# Reviewing a minibinder for Aquimarina RadC

The target was the DNA repair protein RadC from Aquimarina, possibly a single domain of it.

Target sequence: MKTTNTLLSKVSEAKIIYANKVKACDRIKIKWSKDAALLFKESWDYDTIDAFETFKAMYLNRTNQVLAIVTISTGGISYALADPAKVFCGAIKCLASGIILCHNHPSGSLTPSNADKKLTERMKHAGEILGITILDHLIISREGYRSIADEGEL

Starting binder, 65 residues: MRVTLEDVIAFIFEYMDANPDATIEEVQEAAFQLMEIGSDISPEERSRLDRRFEENRERIRRALS

Predicted structure:
């Protein structure tokens, strides 16, 4: 019926940037944190990157090819910045085996806060329950990025 | 009324928080009982969730060996 295509909530409200347009052989492969940072920054709204926090998830298959990038939350409320249920629901819907998390600091600081580290640990624990690996958590700004995994804290 | 996939995943995390000693099998069974009361979860989504539990069970088995 005419409402079948209006089930976009099952695809996520966020833009799915790569998986639907690209053949498997042409998918972007993530080898280093800088690969993920570049892709996230290309997906980011640079009109707002200095204004408020946005949290995104990148979903990857077993060979670290990008399946999708989705926006999880916008306008950052500390305790609800990223809902694990929403993050992992997206992973199941697109058959991800790995996730890279990313959010921006409007201030330009790339230093992970204690809240960022606690969120990362909670996501990692949730992933262990579902057998989905949290590969990294990136912090970005207009000028650069920081990888929590590269810092040895993942 | 209708339980979404997101609702089931939220339930899984809440169940594990309340039941830290639960096995993966117990968590999977509780999630299936929730889905049976009326869900918008497609057979494909259910199959994907089941696969995640099976893969996690295999990962844990390897880590213990």
């Amino acid at each position: 019926m005419k409402t079948t295509n209006t089930l976009l909530s099952k695809v996520s409200e966020a833009k799915i940037i790569y998986a639907n347009k690209v053949k498997a052989c042409d998918r972007i492969k993530i080898k280093w944190s800088k690969d993920a940072a570049l892709l996230f920054k290309e997906s980011w709204d640079y009109d707002t990157i200095d204004a408020f926090e946005t949290f995104k998830a990148m979903y990857l298959n077993r060979t670290n090819q990008v399946l999708a990038i989705v926006t999880i939350s916008t306008g950052g409320i500390s305790y609800a910045l990223a809902d694990p249920a929403k993050v992992f629901c997206g992973a199941i819907k697109c058959l991800a085996s790995g996730i890279i998390l990313c959010h921006n600091h409007p201030s330009g600081s790339l230093t992970p806060s204690n809240a960022d580290k606690k969120l990362t640990e909670r996501m990692k624990h949730a992933g262990e329950i579902l057998g989905i690996t949290i590969l990294d958590h990136l912090i970005i700004s207009r000028e650069g990025y920081r990888s929590i995994a590269d810092e040895g804290e993942l | 009324m209708r339980v979404t996939l997101e609702d089931v995943i939220a339930f899984i995390f809440e169940y594990m928080d309340a039941n830290p000693d639960a096995t993966i099998e117990e968590v999977q069974e509780a999630a299936f009982q929730l889905m049976e009361i009326g869900s918008d979860i497609s057979p494909e989504e259910r199959s994907r969730l089941d696969r995640r539990f099976e893969e996690n069970r295999e990962r844990i088995r390897r880590a213990l060996s």

The site spanned two helical stretches of the target, around Pro84 to Lys93 and Arg122 to Leu130, and nearby loop residues including Arg62, Asp83 and Leu95. The starting binder met it with helices 1 and 3. None of these binders was made or tested; all structures and binding effects were computed. Every mutation below was in the binder and was made on the running best.

## 1. Arg48Glu and Asn56Gln

The predicted effect of Arg48Glu and Asn56Gln, both in helix 3, was much stronger binding. Glu48 still lay against target Ile92 and Leu95, without arginine's hydrogen bond to the Lys93 backbone. Gln56 kept asparagine's bond to the target Glu128 backbone, lost the one to Ile129 and added packing against Glu128. Binder Ile12 and Ile24 also gained contacts with target Ile129 and Glu128, respectively, suggesting a better seat on that helix. Neither mutation could be credited alone, and both were carried forward.

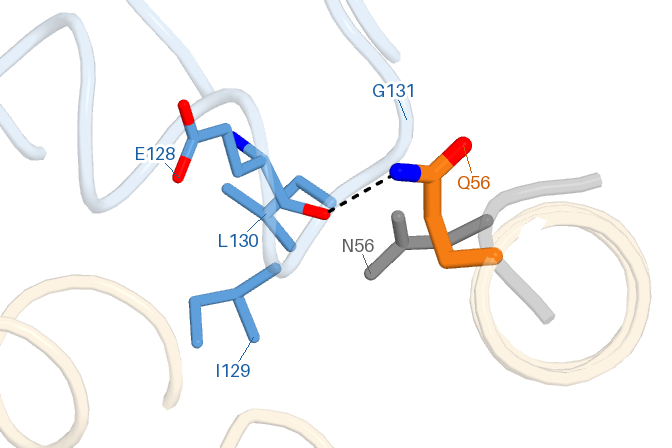
Asn56Gln beside target Glu128 to Gly131, with the old side chain gray, the new one orange and the target's residues blue. Here and below, any dashes link polar atoms that lie close in one sampled model; the text counts only contacts that most of the models share.

## 2. Phe13Glu and Glu55Lys

With Phe13Glu in helix 1 and Glu55Lys in helix 3, the binder was predicted to underperform the running best badly. It could not be placed reliably on the target. Phe13 had occupied a largely nonpolar patch around target Pro84, Phe88 and Ala126, a costly place to bury a charge. Lys55 replaced a salt bridge to target Arg62 with possible repulsion. Either could explain the loss, and neither was kept.

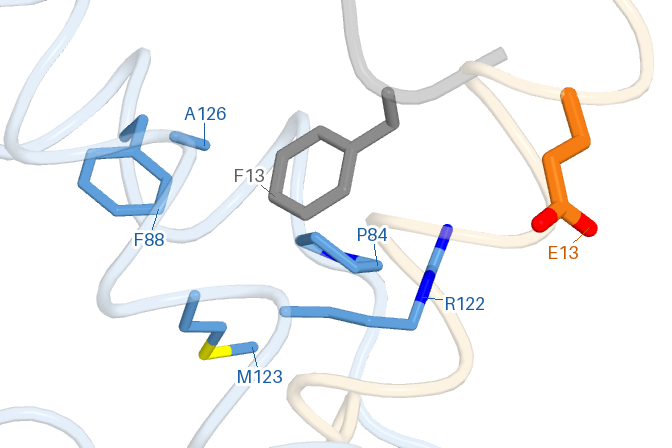
Phe13Glu laid onto the earlier design's pose, near target Pro84, Phe88 and Ala126.

## 3. Leu5Ile and Glu48Tyr

The mutant with Leu5Ile in helix 1 and Glu48Tyr in helix 3 was predicted to bind far less strongly. Ile5 retained leucine's contact with target Ile92 but lost Cys89, and binder Ile12 left target Ile129. Tyr48 kept the Ile92 and Leu95 contacts and added a hydrogen bond to the target Ala96 backbone. With both gains and losses, the contacts did not explain so large a drop. The pair was discarded.

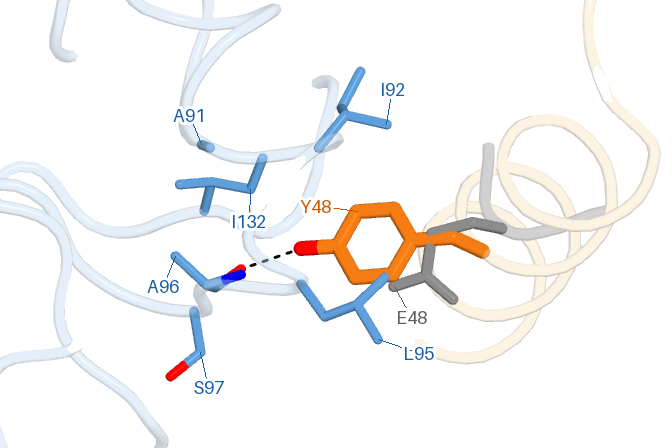
Glu48Tyr near target Ile92, Leu95 and Ala96.

## 4. Glu6Tyr and Ala10Gln

For Glu6Tyr with Ala10Gln, both in helix 1, predicted binding went up. Glu6 had held a negative charge close to target Asp83. Tyr6 hydrogen-bonded to that aspartate and rested against it, Ala85 and Lys86. Position 10 only grazed the target as either alanine or glutamine. Trading repulsion for a hydrogen bond was the more plausible cause, although it was not isolated. Both mutations joined the running best.

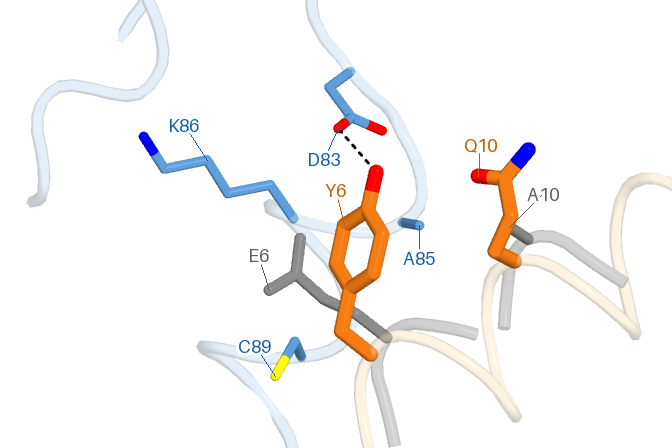
Glu6Tyr and Ala10Gln beside target Asp83, Ala85 and Lys86.

## 5. Val27Ile

With Val27Ile in helix 2, the complex was expected to form more readily. Both side chains touched target Ile129, and no new partner appeared. Isoleucine's extra carbon may have filled the space against that hydrophobic residue more snugly. The mutation was retained.

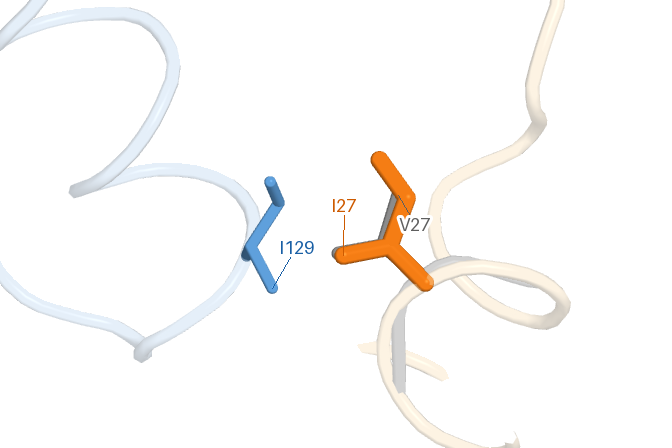
Val27Ile at target Ile129, with the old binder laid onto the new pose.

## 6. Arg52Met and Phe53Glu

For predicted binding, Arg52Met with Phe53Glu in helix 3 was very harmful. No dependable binding pose emerged. Arg52 had lain against target Ile92 and Ile132 while hydrogen-bonding to the backbone at Ala96 and Gly131, bonds that methionine's side chain cannot donate. Phe53 had covered target Leu130, an unlikely partner for a carboxylate. Both mutations were dropped.

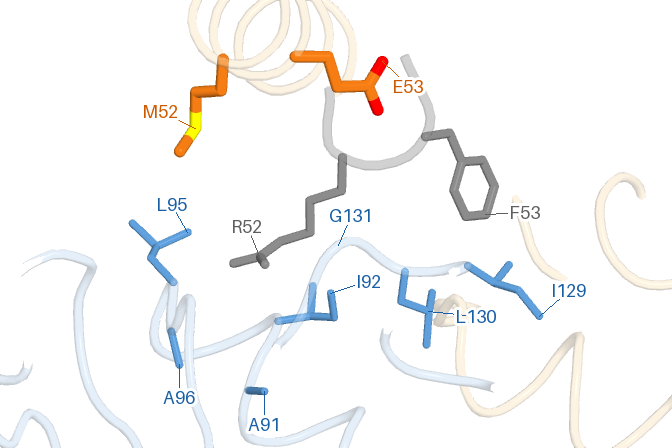
Arg52Met and Phe53Glu laid onto the earlier design's pose, near target Ile92, Ala96, Leu130 and Gly131.

## 7. Phe13Ser and Leu49Met

The computed effect of Phe13Ser in helix 1 and Leu49Met in helix 3 was much weaker binding. The mutant's position on the target was uncertain. Small, polar serine would leave most of phenylalanine's space by target Pro84, Phe88 and Ala126 empty. Methionine might also have fitted target Ile92 less well than Leu49 had. The running best was unchanged.

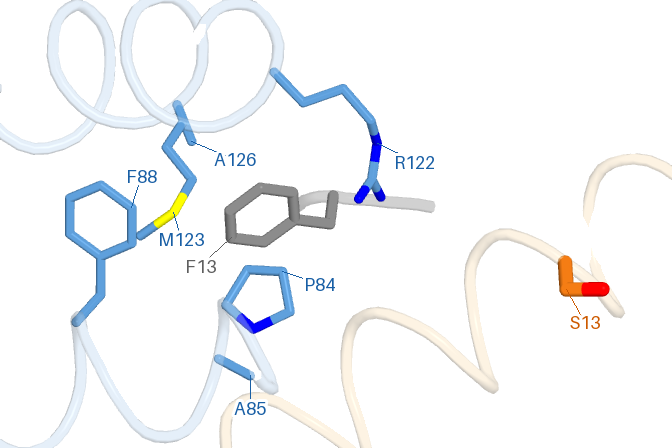
Phe13Ser laid onto the earlier design's pose, facing target Pro84, Phe88 and Ala126.

## 8. Tyr6Phe and Gln56Arg

Carrying Tyr6Phe in helix 1 and Gln56Arg in helix 3, the binder was predicted to fall far behind the running best. Phe6 stayed against target Ala85 and Lys86 but, lacking the hydroxyl, lost Asp83. Arg56 gave up glutamine's backbone bond to target Glu128 and only brushed it, despite their opposite charges. Binder Gln28 also lost its bond to the target Ile129 backbone. These missing hydrogen bonds plausibly explained the result, and the pair was rejected.

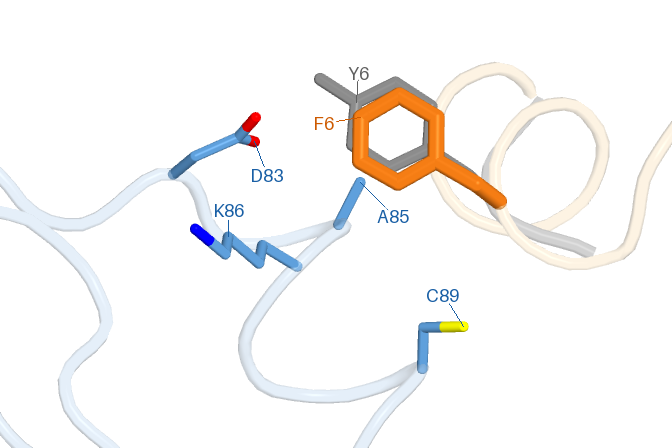
Tyr6Phe near target Asp83, Ala85 and Lys86.

## 9. Ile12Gln and Glu48Tyr

The mutant combining Ile12Gln in helix 1 with Glu48Tyr in helix 3 was expected to bind much less strongly. Its pose was unresolved. Ile12 had met target Ile129 and Leu130, which would offer a polar amide little. Tyrosine replaced the glutamate beside target Leu95, as in mutant 3, so it had now featured in two large losses without being isolated. Neither mutation was kept.

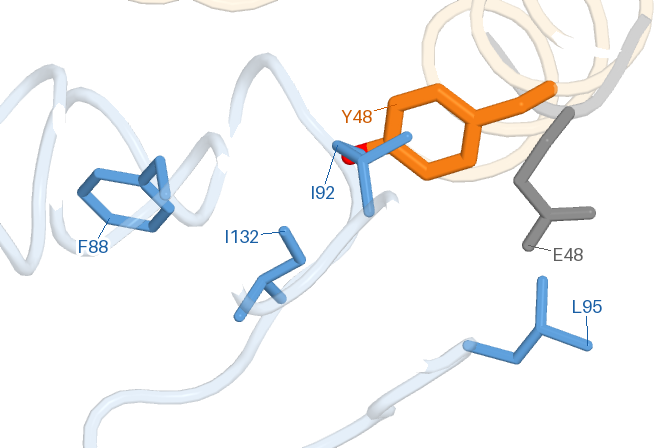
Glu48Tyr laid onto the earlier design's pose, near target Ile92 and Leu95.

## 10. Met16Ile

For Met16Ile in helix 1, predicted binding went down sharply. Methionine had spanned target His125, Ala126 and Ile129. Isoleucine missed Ile129, and binder Ile24 lost target Glu128. Hydrophobicity alone was therefore not enough, and methionine's longer, flexible chain seemed to matter. Met16 stayed.

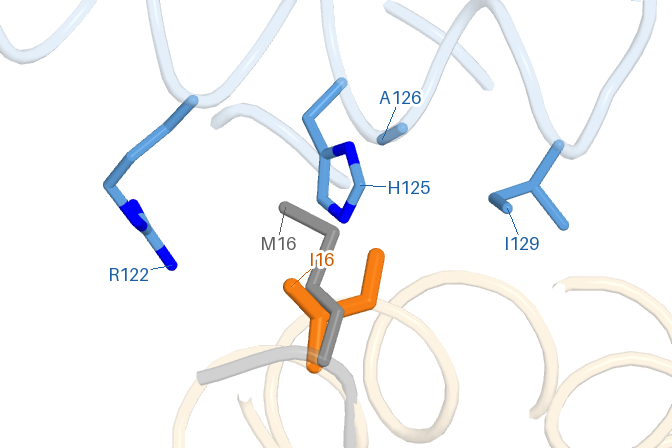
Met16Ile against target His125, Ala126 and Ile129.

## 11. Leu5Lys and Glu48Gln

With Leu5Lys in helix 1 and Glu48Gln in helix 3, the complex was expected to form far less readily. No credible arrangement was found. Leu5 had rested on target Cys89, Ile92 and Lys93, so lysine would bring a charge to nonpolar surface and near another positive group. Gln48 removed a charge beside target Leu95 with little change in shape, making Lys5 the likelier culprit. Both were discarded.

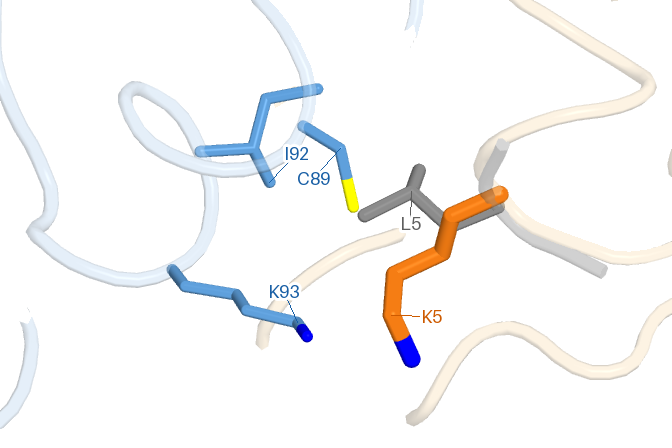
Leu5Lys near target Cys89, Ile92 and Lys93.

## 12. Met16Thr

Met16Thr in helix 1 was highly detrimental to modelled binding. Threonine touched only target His125, giving up methionine's contacts with Ala126 and Ile129, and binder Ile24 again lost target Glu128. Like isoleucine, threonine is shorter than methionine and branches next to the backbone, which supported a need for reach here. The mutation was not kept.

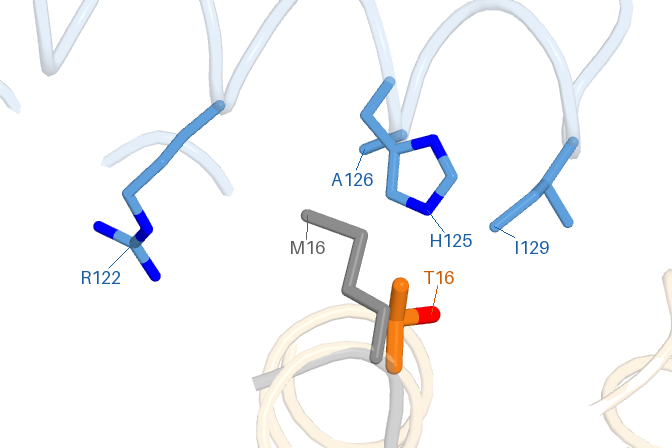
Met16Thr near target His125, Ala126 and Ile129.

## 13. Phe13Asn and Leu49Ile

The predicted effect of Phe13Asn in helix 1 and Leu49Ile in helix 3 was far weaker binding. The mutant could not be positioned with confidence. Asparagine was another polar replacement for the ring against target Pro84, Phe88 and Ala126, and it fared like glutamate and serine. Ile49 reshaped the side chain that had touched target Ile92 and may have contributed. The pair was set aside.

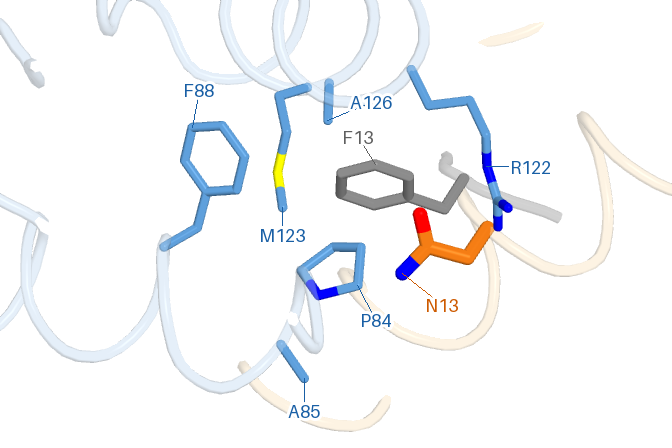
Phe13Asn facing target Pro84, Phe88 and Ala126.

## 14. Ile27Trp and Glu55Asp

With Ile27Trp in helix 2 and Glu55Asp in helix 3, the binder was predicted to trail the running best by a wide margin. Trp27 still touched target Ile129, but binder Arg52 and Gln56 both lost target Gly131, as though the bulky ring had displaced the interface. The shorter Asp55 scarcely reached target Arg62 and lost glutamate's salt bridge. Neither mutation went forward.

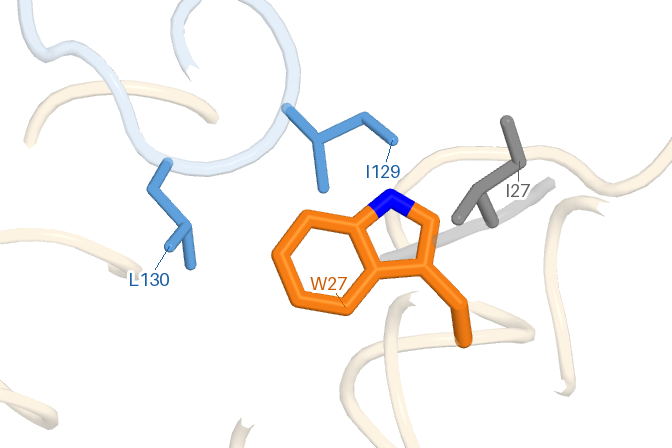
Ile27Trp beside target Ile129 and Leu130.

## 15. Ile27Thr and Gln28Arg

The mutant with Ile27Thr and Gln28Arg in helix 2 was predicted to bind less strongly. Thr27 stayed on target Ile129 but offered less nonpolar surface than isoleucine. Arg28 lost glutamine's hydrogen bond to that residue's backbone and found no lasting partner. Nearby contacts rearranged, with binder Ile12 leaving Ile129 and binder Phe53 gaining it, apparently without making up the loss. Both mutations were dropped.

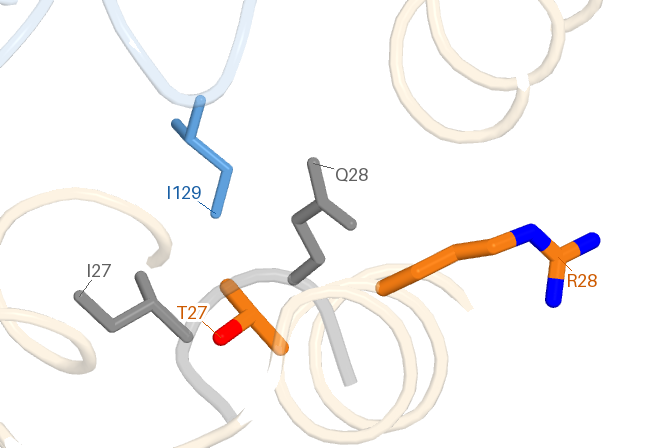
Ile27Thr and Gln28Arg around target Ile129.

## 16. Arg51Lys and Arg52Lys

For Arg51Lys with Arg52Lys in helix 3, predicted binding went down steeply. Lys51 left the like-charged target Arg62, but Lys52 now sat close to it. Lys52 kept arginine's packing and its backbone bond to target Ala96, yet lost the bond to Gly131. Arginine's broad guanidinium group was probably better suited to bridging those backbone sites. Both arginines stayed.

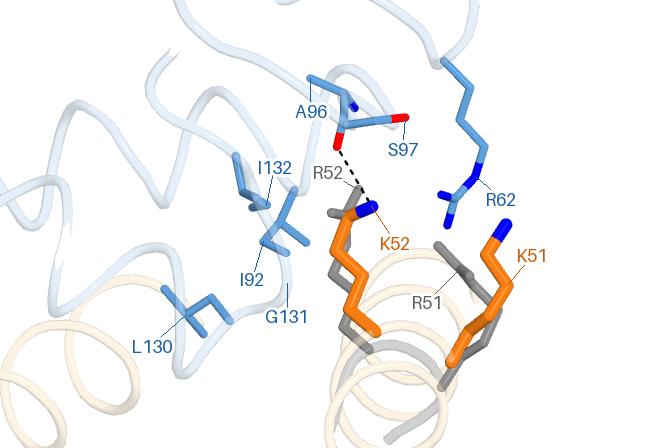
Arg51Lys and Arg52Lys near target Arg62, Ala96 and Gly131.

## 17. Phe13Leu and Leu64Gln

With Phe13Leu in helix 1 and Leu64Gln in helix 3, the complex was expected to form more readily. Leu13 kept target Pro84 and Ala126, gained Ala85 and gave up Phe88 and Arg122. Given the earlier polar replacements, this suggested that the patch needed a hydrophobic side chain but not a ring. Position 64 had no persistent target contact either way, though an indirect effect remained possible. The contacts did not clearly explain the gain. Both mutations were carried forward.

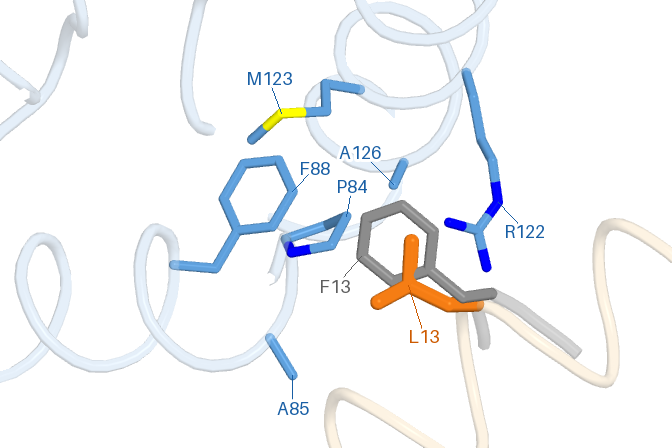
Phe13Leu among target Pro84, Ala85, Phe88 and Ala126.

## 18. Ile24Lys and Glu54Gln

For predicted binding, Ile24Lys in helix 2 with Glu54Gln in helix 3 was very harmful. Lys24 kept isoleucine's contacts with target Glu128 and Ile129 and added a salt bridge to Glu128. Position 54 stayed clear of the target. The contacts did not account for the loss, although an exposed salt bridge may be a poor trade for isoleucine's nonpolar packing. Neither mutation was kept.

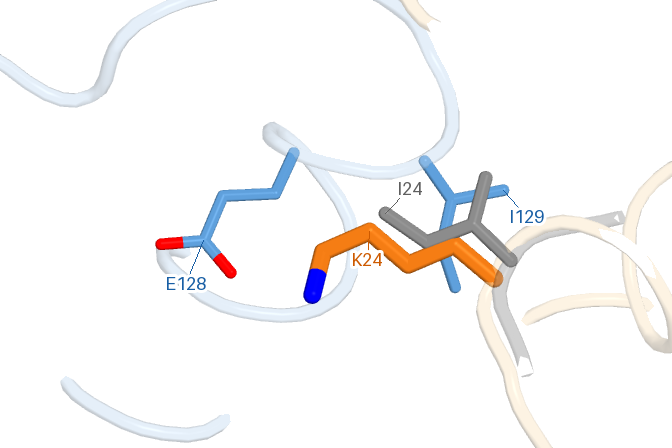
Ile24Lys beside target Glu128 and Ile129.

## The final design

Mutant 17 was the best overall, carrying Glu6Tyr, Ala10Gln, Phe13Leu, Val27Ile, Arg48Glu, Asn56Gln and Leu64Gln. It was predicted to bind far better than the starting binder, with a confidently modelled interface.

Final sequence: MRVTLYDVIQFILEYMDANPDATIEEIQEAAFQLMEIGSDISPEERSELDRRFEEQRERIRRAQS

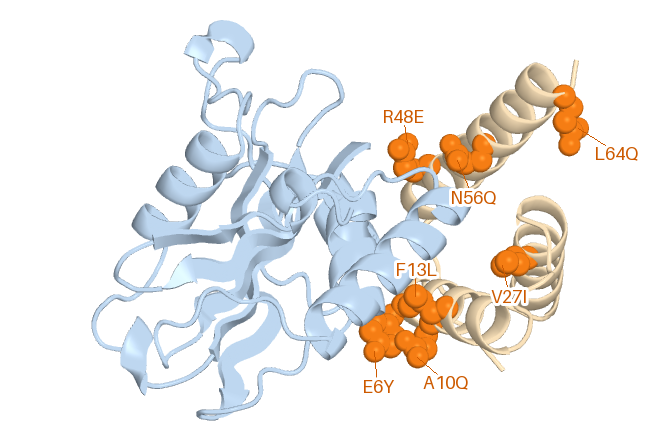
The final complex, with the target pale blue, the binder pale orange and side chains that differ from the start as orange spheres.

## What this target wants

The predictions favored nonpolar side chains of suitable shape across both target helices. Binder Leu5, Ile9 and Leu13 covered the stretch from target Pro84 to Ile92, while binder Ile12, Met16, Ile24, Ile27 and Phe53 gathered around target Ile129 and Leu130. The clearest evidence, from single mutations, favored long, flexible methionine at 16 and isoleucine over valine at 27.

Around that core, the predictions favored well-placed hydrogen-bond donors: binder Tyr6 for target Asp83, and binder Gln28, Arg52 and Gln56 for the target backbone at Ala96, Glu128, Ile129 and Gly131. Binder Glu55 paired with target Arg62, and Glu48 was retained beside target Leu95. The final model also had untested salt bridges from binder Asp17 to target Arg122 and from binder Glu45 to target Lys93.

The predictions argued against short, branched residues at binder position 16. Less certainly, because the mutations came in pairs, they disfavored polar or charged residues at 5, 12, 13, 24 and 53, tryptophan or threonine at 27, tyrosine at 48, and replacements for Arg52 or Glu55. A new hydrogen bond or salt bridge did not by itself ensure better predicted binding.